# Side-chain swaps in a nanobody against a YCII-related protein

The target was a YCII-related domain-containing protein from Bacteroidota: MKQYLITGYDHTDEGALKRRMDVRPHHLDGVHELLANNNYVMGGSILDDAGKMIGSVMVLQFETEEELEAWKKGEIYITAGVWETVDVKPFRVAVSVAM

The binder, a nanobody, started as: EVQLVESGGGVVQPGGSLRLSCAASGFTFSDEDMYWYRQAAGIERELIASIYSYGHTFYVDSVKGRFTISRDNSENTMYLQMNSLRAEDTGLYYCAKRRLTETGNTIRTSRDPDVWGQGTLVTVSS

Computed backbone of the complex, before any changes:
Amino acid sequence: MKQYLITGYDHTDEGALKRRMDVRPHHLDGVHELLANNNYVMGGSILDDAGKMIGSVMVLQFETEEELEAWKKGEIYITAGVWETVDVKPFRVAVSVAM
Amino acid sequence: EVQLVESGGGVVQPGGSLRLSCAASGFTFSDEDMYWYRQAAGIERELIASIYSYGHTFYVDSVKGRFTISRDNSENTMYLQMNSLRAEDTGLYYCAKRRLTETGNTIRTSRDPDVWGQGTLVTVSS
């Protein structure tokens, strides 16, 4: 499978955290689907100094670029405007720890 | 040309119902997330409901349980079913969409929608 590093940063207005939290249950449902299909490697929230969520990192893997594009169209943090910017780069996990 | 045209507004008694429509043209409707906003006199437009291209919906608390957003991709039309209407629901109702841009490896989204219809007036009279 080809691996991708996904880095999303939220908008910086005062409503940004509320937008994320309002749809986060749906985002996590999508993560569980990715896990079930062996498409999810790891991920988490980017935090500011106060511990507030301000972005996300995900490492995903897909057999085809078409599957990656389908993920982009279905990711609620993209479609609902939680992330202001999303970088998608080819990636390869070099070292990881058992969780 | 991208166009959004609302219809179905009117005058209704408190407790009544209306169904609004948003006819879309000039883009691939099935790929787009769509929004309903409303504007009462003297107030800025407020988001009330969203429907995403993959079927997820969102509602603000003031309309949850009373309003239902839906879409018919074969007719390029979004709907808002409004039940149990209250006087505070009076206002101009807009459909809207957000533009996404992808440049290189980066997707950018606007915080707010940037394509708007002209609005349809809903009046809930006492």

The site spanned target helix residues such as K72, I76, I78 and T79, a strand from E84 to K89, and loop residues including H11 and D13. The binder's CDR1 and CDR2 loops faced mainly the helices, while CDR3 paired with the strand. Numbering is sequential along each chain and follows no antibody scheme, and every swap was made in the binder. All structures and outcomes here were computed, and none was measured.

1. The first variant combined Y54->G and S110->A. In CDR2, Y54 had rested on target G74, while S110 in CDR3 had grazed target H11. The pair gave a better predicted binder and was carried forward. G54 made no lasting contact, A110 brushed target H11 and G81, and binder T109 gained a backbone hydrogen bond to target H11. Either swap may have helped the loops settle.

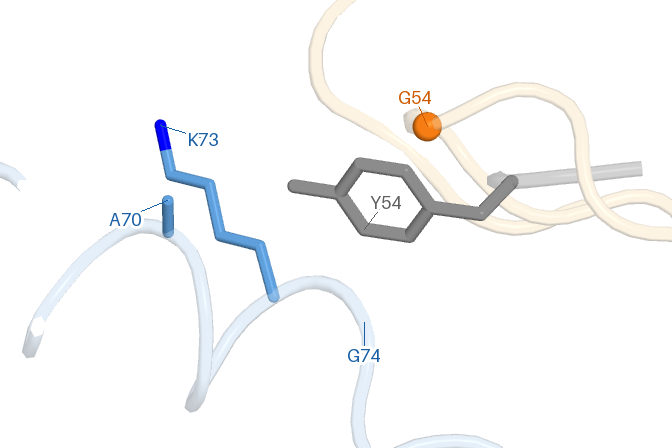
Y54->G near target A70, K73 and G74, with the old side chain gray, the new one orange and target residues blue. These views use one predicted model apiece and draw its polar contacts as dashes; the discussion ignores those that don't recur across predictions.

2. R98->Q replaced a CDR3 arginine that lay against target A80 and G81. This was a far poorer predicted binder than the best design so far. It could not be placed reliably on the target, so the cause is uncertain, but glutamine lacks arginine's reach and charge.

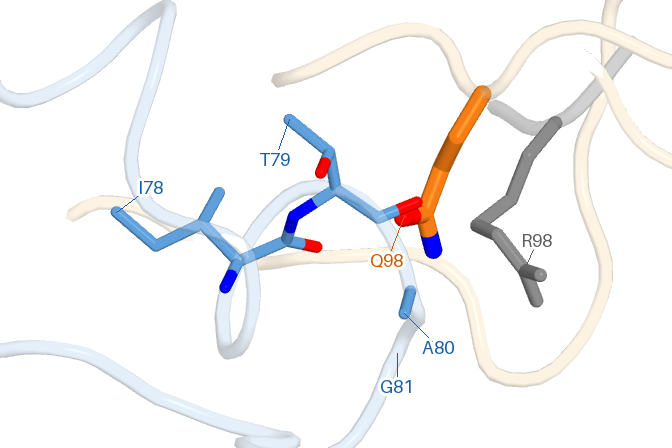
R98->Q beside target I78, T79, A80 and G81.

3. T57->S came with T109->N. T57 in CDR2 had skimmed target H26, while T109 in CDR3 had touched target I78 and hydrogen-bonded to target H11, W83 and E84. Predicted binding was much poorer, and no dependable bound arrangement emerged. Threonine's branched side chain may support an extended backbone at 109, though neither swap was tested alone.

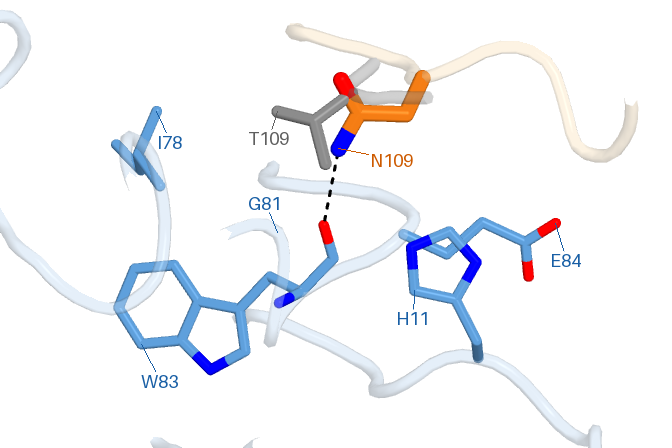
T109->N among target H11, I78, W83 and E84.

4. Next were S53->Y and R111->E. S53 in CDR2 had just reached target K73, and R111 in CDR3 had lain against target H11, D13 and the similarly charged R19. The result was a far poorer predicted binder with no trustworthy placement. Glutamate might be repelled by target D13, or tyrosine might crowd the helix.

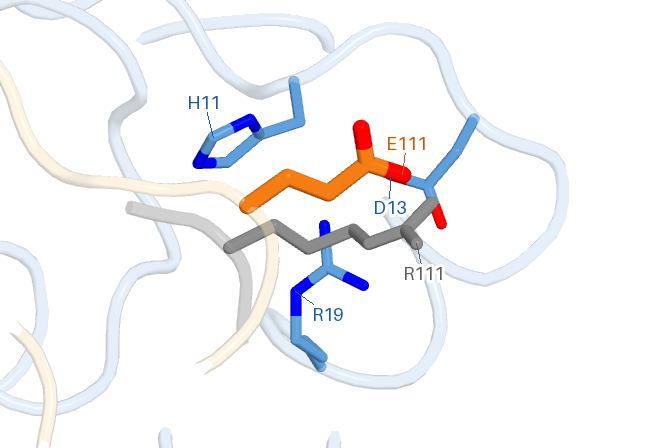
R111->E beside target H11, D13 and R19.

5. Y35->W was paired with R98->T. Y35 in CDR1 had hydrogen-bonded to the backbone of target T79, next to where R98 met target A80 and G81. This variant was a poorer predicted binder, and its contacts were unresolved. Losing either the tyrosine hydroxyl or the long arginine could loosen the hold on this helix end.

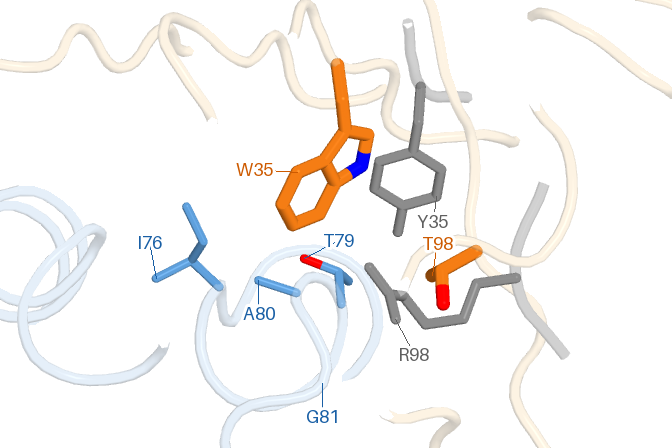
R98->T and Y35->W near target I76, T79, A80 and G81.

6. Y35->L and Y52->M removed two tyrosines, the first bonded to the backbone of target T79 and the second, in CDR2, packed against target I76 and T79. A poorer predicted binder resulted, with its position on the target unsettled. Leucine cannot make Y35's hydrogen bond, which is one possible cause.

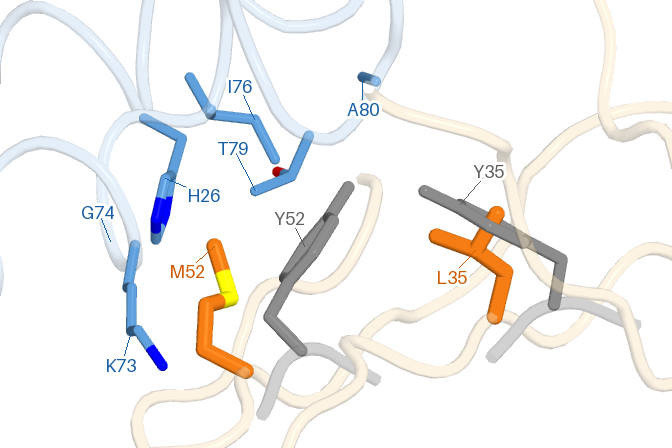
Y52->M and Y35->L near target G74, I76 and T79.

7. Y52->L alone changed the ring that lay on target I76 and T79. Predicted binding stayed about the same, and the swap was not kept. L52 met target G74 and T79, binder F58 traded target D22 for I76, and binder D33 lost its packing on target T79. Position 52 apparently did not need an aromatic ring.

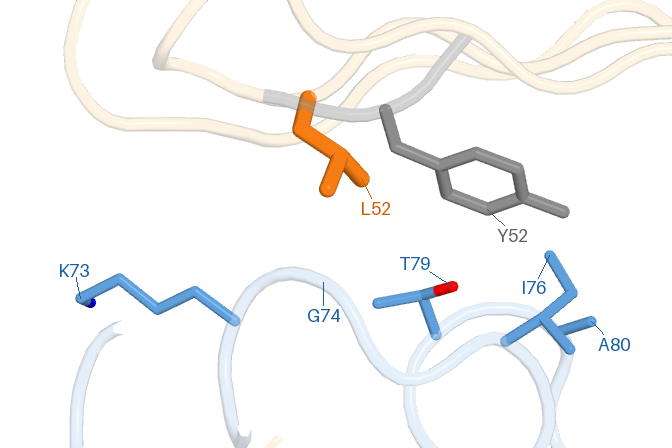
Y52->L near target G74, I76 and T79.

8. T109->F and R111->L put hydrophobic side chains in CDR3, where T109 had bonded to target H11, W83 and E84, and R111 had met target H11, D13 and R19. The variant was a far poorer predicted binder, lacking any convincing fit. This largely polar patch may suit one or both replacements badly.

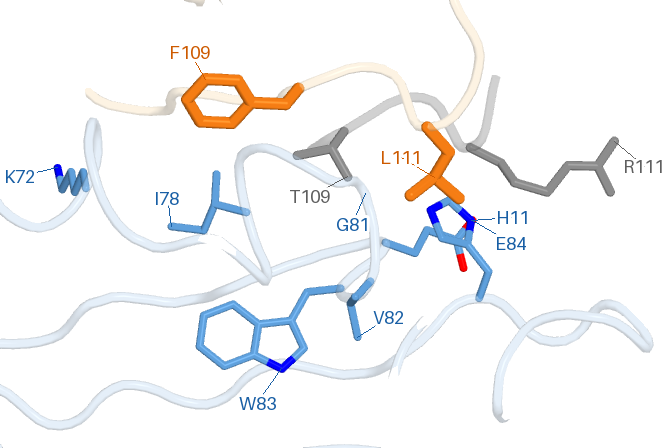
T109->F and R111->L, laid onto the earlier design's pose, near target H11, I78, W83 and E84.

9. R98->L changed the arginine against target A80 and G81 to a purely hydrophobic residue. Predicted binding fell sharply, and no reliable complex was obtained. Together with the glutamine result, this suggests that arginine's length or charge mattered.

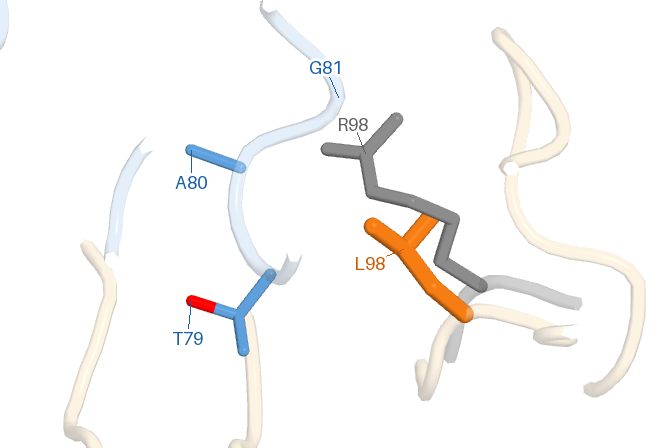
R98->L beside target T79, A80 and G81.

10. L100->Y accompanied I107->P in CDR3. L100 had grazed target I78, whereas I107 had nestled against target K72, I78 and V86 and paired backbones with V86. This made a much poorer predicted binder, whose contacts could not be assigned. Proline has no backbone NH and probably disturbed the strand pairing, although the tyrosine may have contributed.

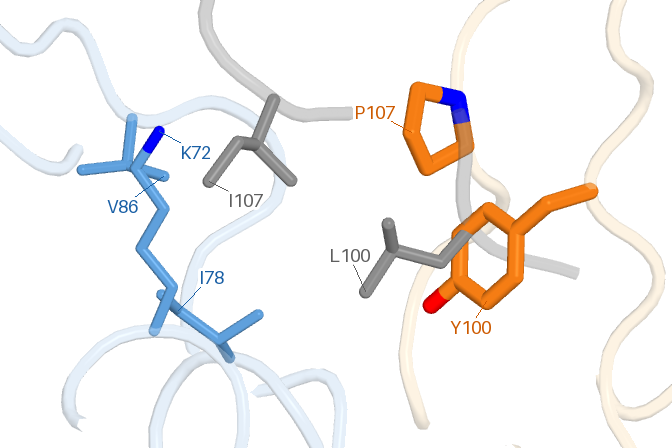
I107->P and L100->Y, laid onto the earlier design's pose, near target K72, I78 and V86.

11. Y35->L returned with R111->T, altering the hydrogen bond donor to target T79 and the side chain across target H11, D13 and R19. The combination was a poorer predicted binder with no clear docking position. Either shorter side chain may have fallen short of its partners.

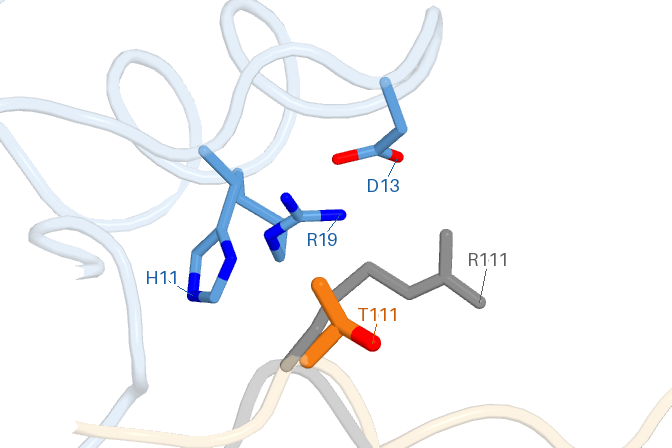
R111->T beside target H11, D13 and R19.

12. Y52->S and H56->F both lay in CDR2. Y52 had covered target I76 and T79, while H56 had no stable contact in the best design so far. The variant was a far better predicted binder, and both swaps were kept. S52 hydrogen-bonded to the backbone of target K73, and F56 lay over target A70, K73 and G74. Binder S53 also bonded to target K73, binder Y35 packed against target T79, and binder F58 moved from target D22 to I76. A smaller residue at 52 may have let the loop sit closer to the helix.

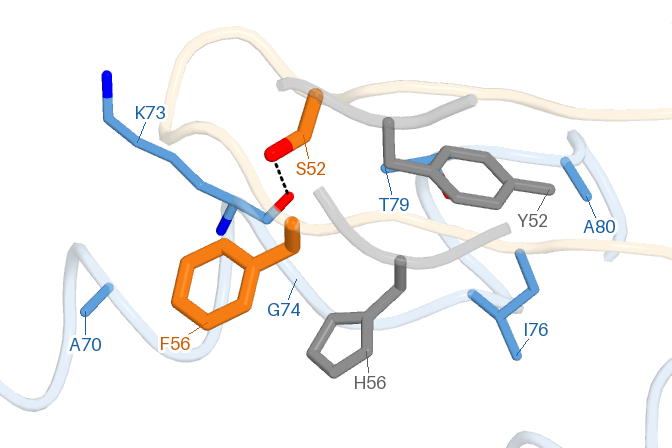
Y52->S and H56->F near target A70, K73, G74 and I76.

13. D33->N neutralized a CDR1 residue that rested on target T79. It yielded a better predicted binder and joined the best design so far. N33 only brushed target T79, and the bond from binder S53 to target K73 disappeared, so the contacts do not explain the gain. Perhaps a neutral amide was easier to shield from water than a carboxylate.

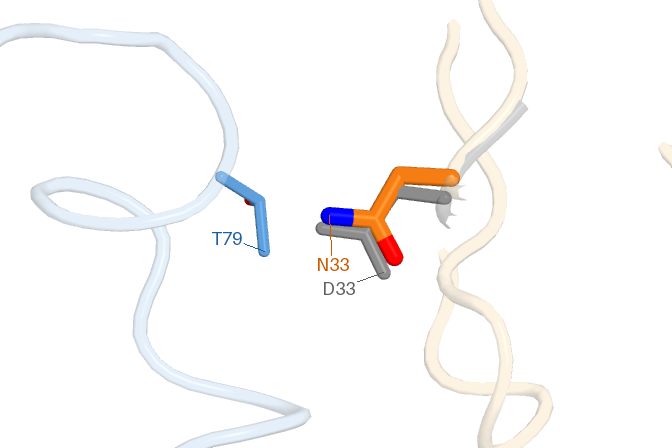
D33->N beside target T79.

14. T106->R replaced a CDR3 threonine that hydrogen-bonded to target D87. The variant was neither a better nor a poorer predicted binder, so threonine stayed. R106 packed against target T85 and D87 and formed a salt bridge with the latter. The cost of ordering and desolvating a long side chain may have cancelled that attraction.

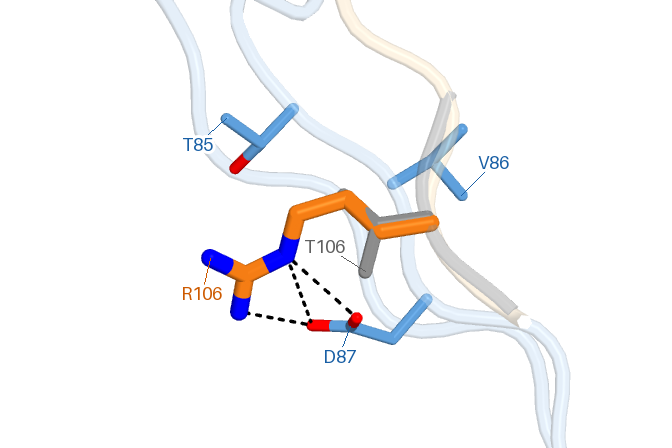
T106->R along target T85, V86 and D87.

15. Y35->L was now combined with R111->E. Y35 had both touched and bonded to target T79, and R111 by this stage had a salt bridge with target D13 and a backbone bond to target H11. Predicted binding was far poorer. L35 hardly reached target T79, and E111 placed its negative charge near target D13. Both changes plausibly hurt, despite new contacts from binder R98 to target A80 and G81.

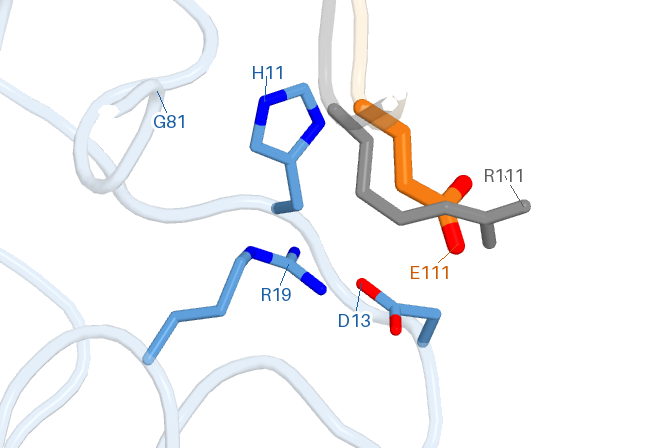
R111->E near target H11, D13, R19 and G81.

16. F56->H restored histidine where phenylalanine had covered target A70, K73 and G74. This gave a comparable predicted binder, and F56 was retained. H56 packed only against target G74. The wider contact thus seemed dispensable, which points to Y52->S as the likelier source of the gain in variant 12.

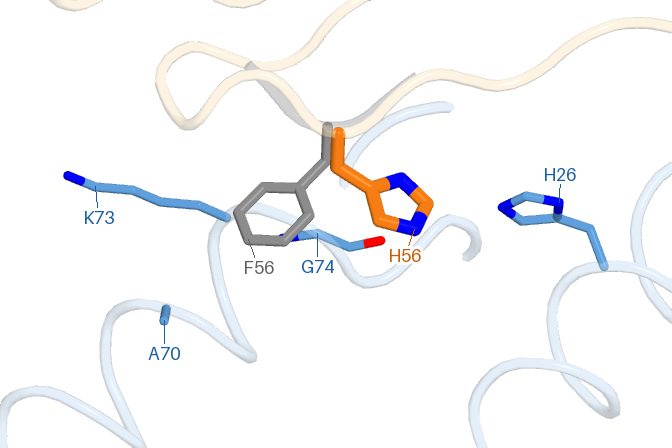
F56->H near target H26, A70, K73 and G74.

17. N105->G and I107->W altered CDR3 residues whose backbones paired with target V88 and V86, respectively. A far poorer predicted binder came of it. G105 lost its backbone bond, while W107 kept the isoleucine's contacts and added target V88. Binder T109 lost its hold on target I78 and G81. Glycine's flexibility or tryptophan's bulk may have unsettled the strand.

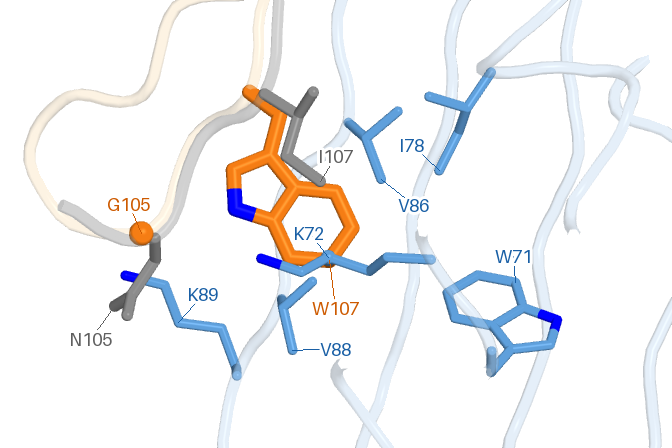
I107->W and N105->G near target K72, I78, V86 and V88.

18. G54->R came with I107->L. G54 had scarcely met target K73, and I107 had sat against target K72, I78 and V86. This was a much poorer predicted binder. R54 reached target A70, but binder S52 and F56 lost their contacts with target K73. L107 kept its backbone bond to target V86 but no longer packed against it. Either disturbance could account for the drop.

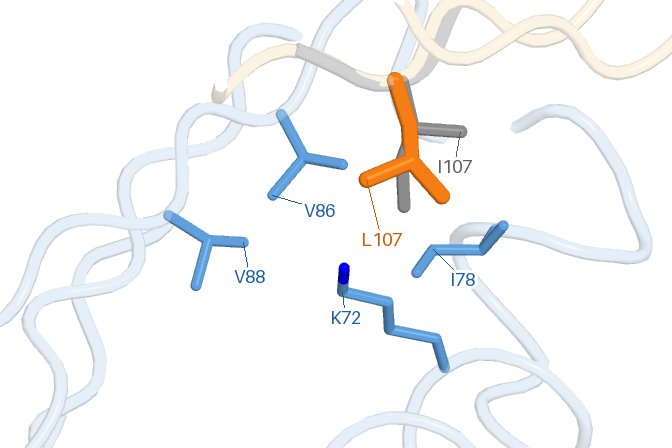
I107->L near target K72, I78, V86 and V88.

19. F58->N was paired with I107->L. F58 in CDR2 had spanned target V23, H26 and I76, and I107 had bridged target K72, I78 and V86. Predicted binding was far poorer than for the best design so far. N58 packed only against target I76, and L107 only against target K72. Lost hydrophobic contact at either position is a likely cause.

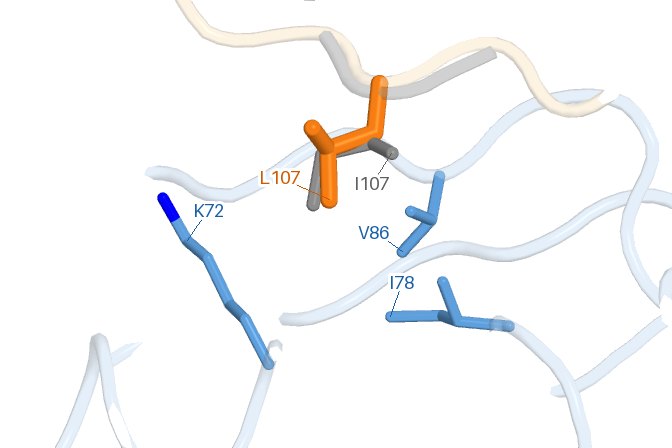
I107->L beside target K72, I78 and V86.

The best design overall was variant 13, a far better predicted binder than the start. It carried D33->N, Y52->S, Y54->G, H56->F and S110->A.

Its sequence was: EVQLVESGGGVVQPGGSLRLSCAASGFTFSDENMYWYRQAAGIERELIASISSGGFTFYVDSVKGRFTISRDNSENTMYLQMNSLRAEDTGLYYCAKRRLTETGNTIRTARDPDVWGQGTLVTVSS

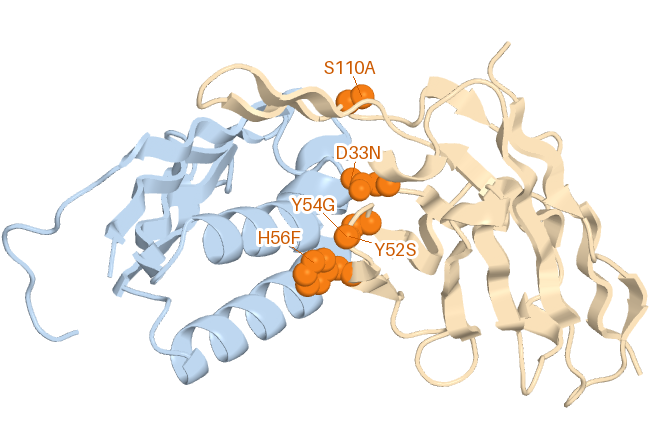
The final complex, with the target pale blue, the binder pale orange and side chains that differ from the start as orange spheres.

Against this target, the predictions favored a CDR3 whose N105, I107 and T109 paired backbones with target V88, V86 and E84. Isoleucine suited binder position 107, between the target's helix and strand, and arginine suited both 98, at target T79 and A80, and 111, beside target D13. Along the helices, the favored binder had a hydrogen-bonding tyrosine at 35, a small polar residue at 52, a neutral amide at 33 and an aromatic ring at 58. Position 56 accepted either ring tried, and a salt bridge from 106 added no clear benefit.

The predictions argued most directly against replacing binder R98. They also disfavored variants that removed Y35 or F58, put an acidic or shorter side chain at 111, or changed 105, 107 or 109, although those swaps all came in pairs and their separate costs remain uncertain.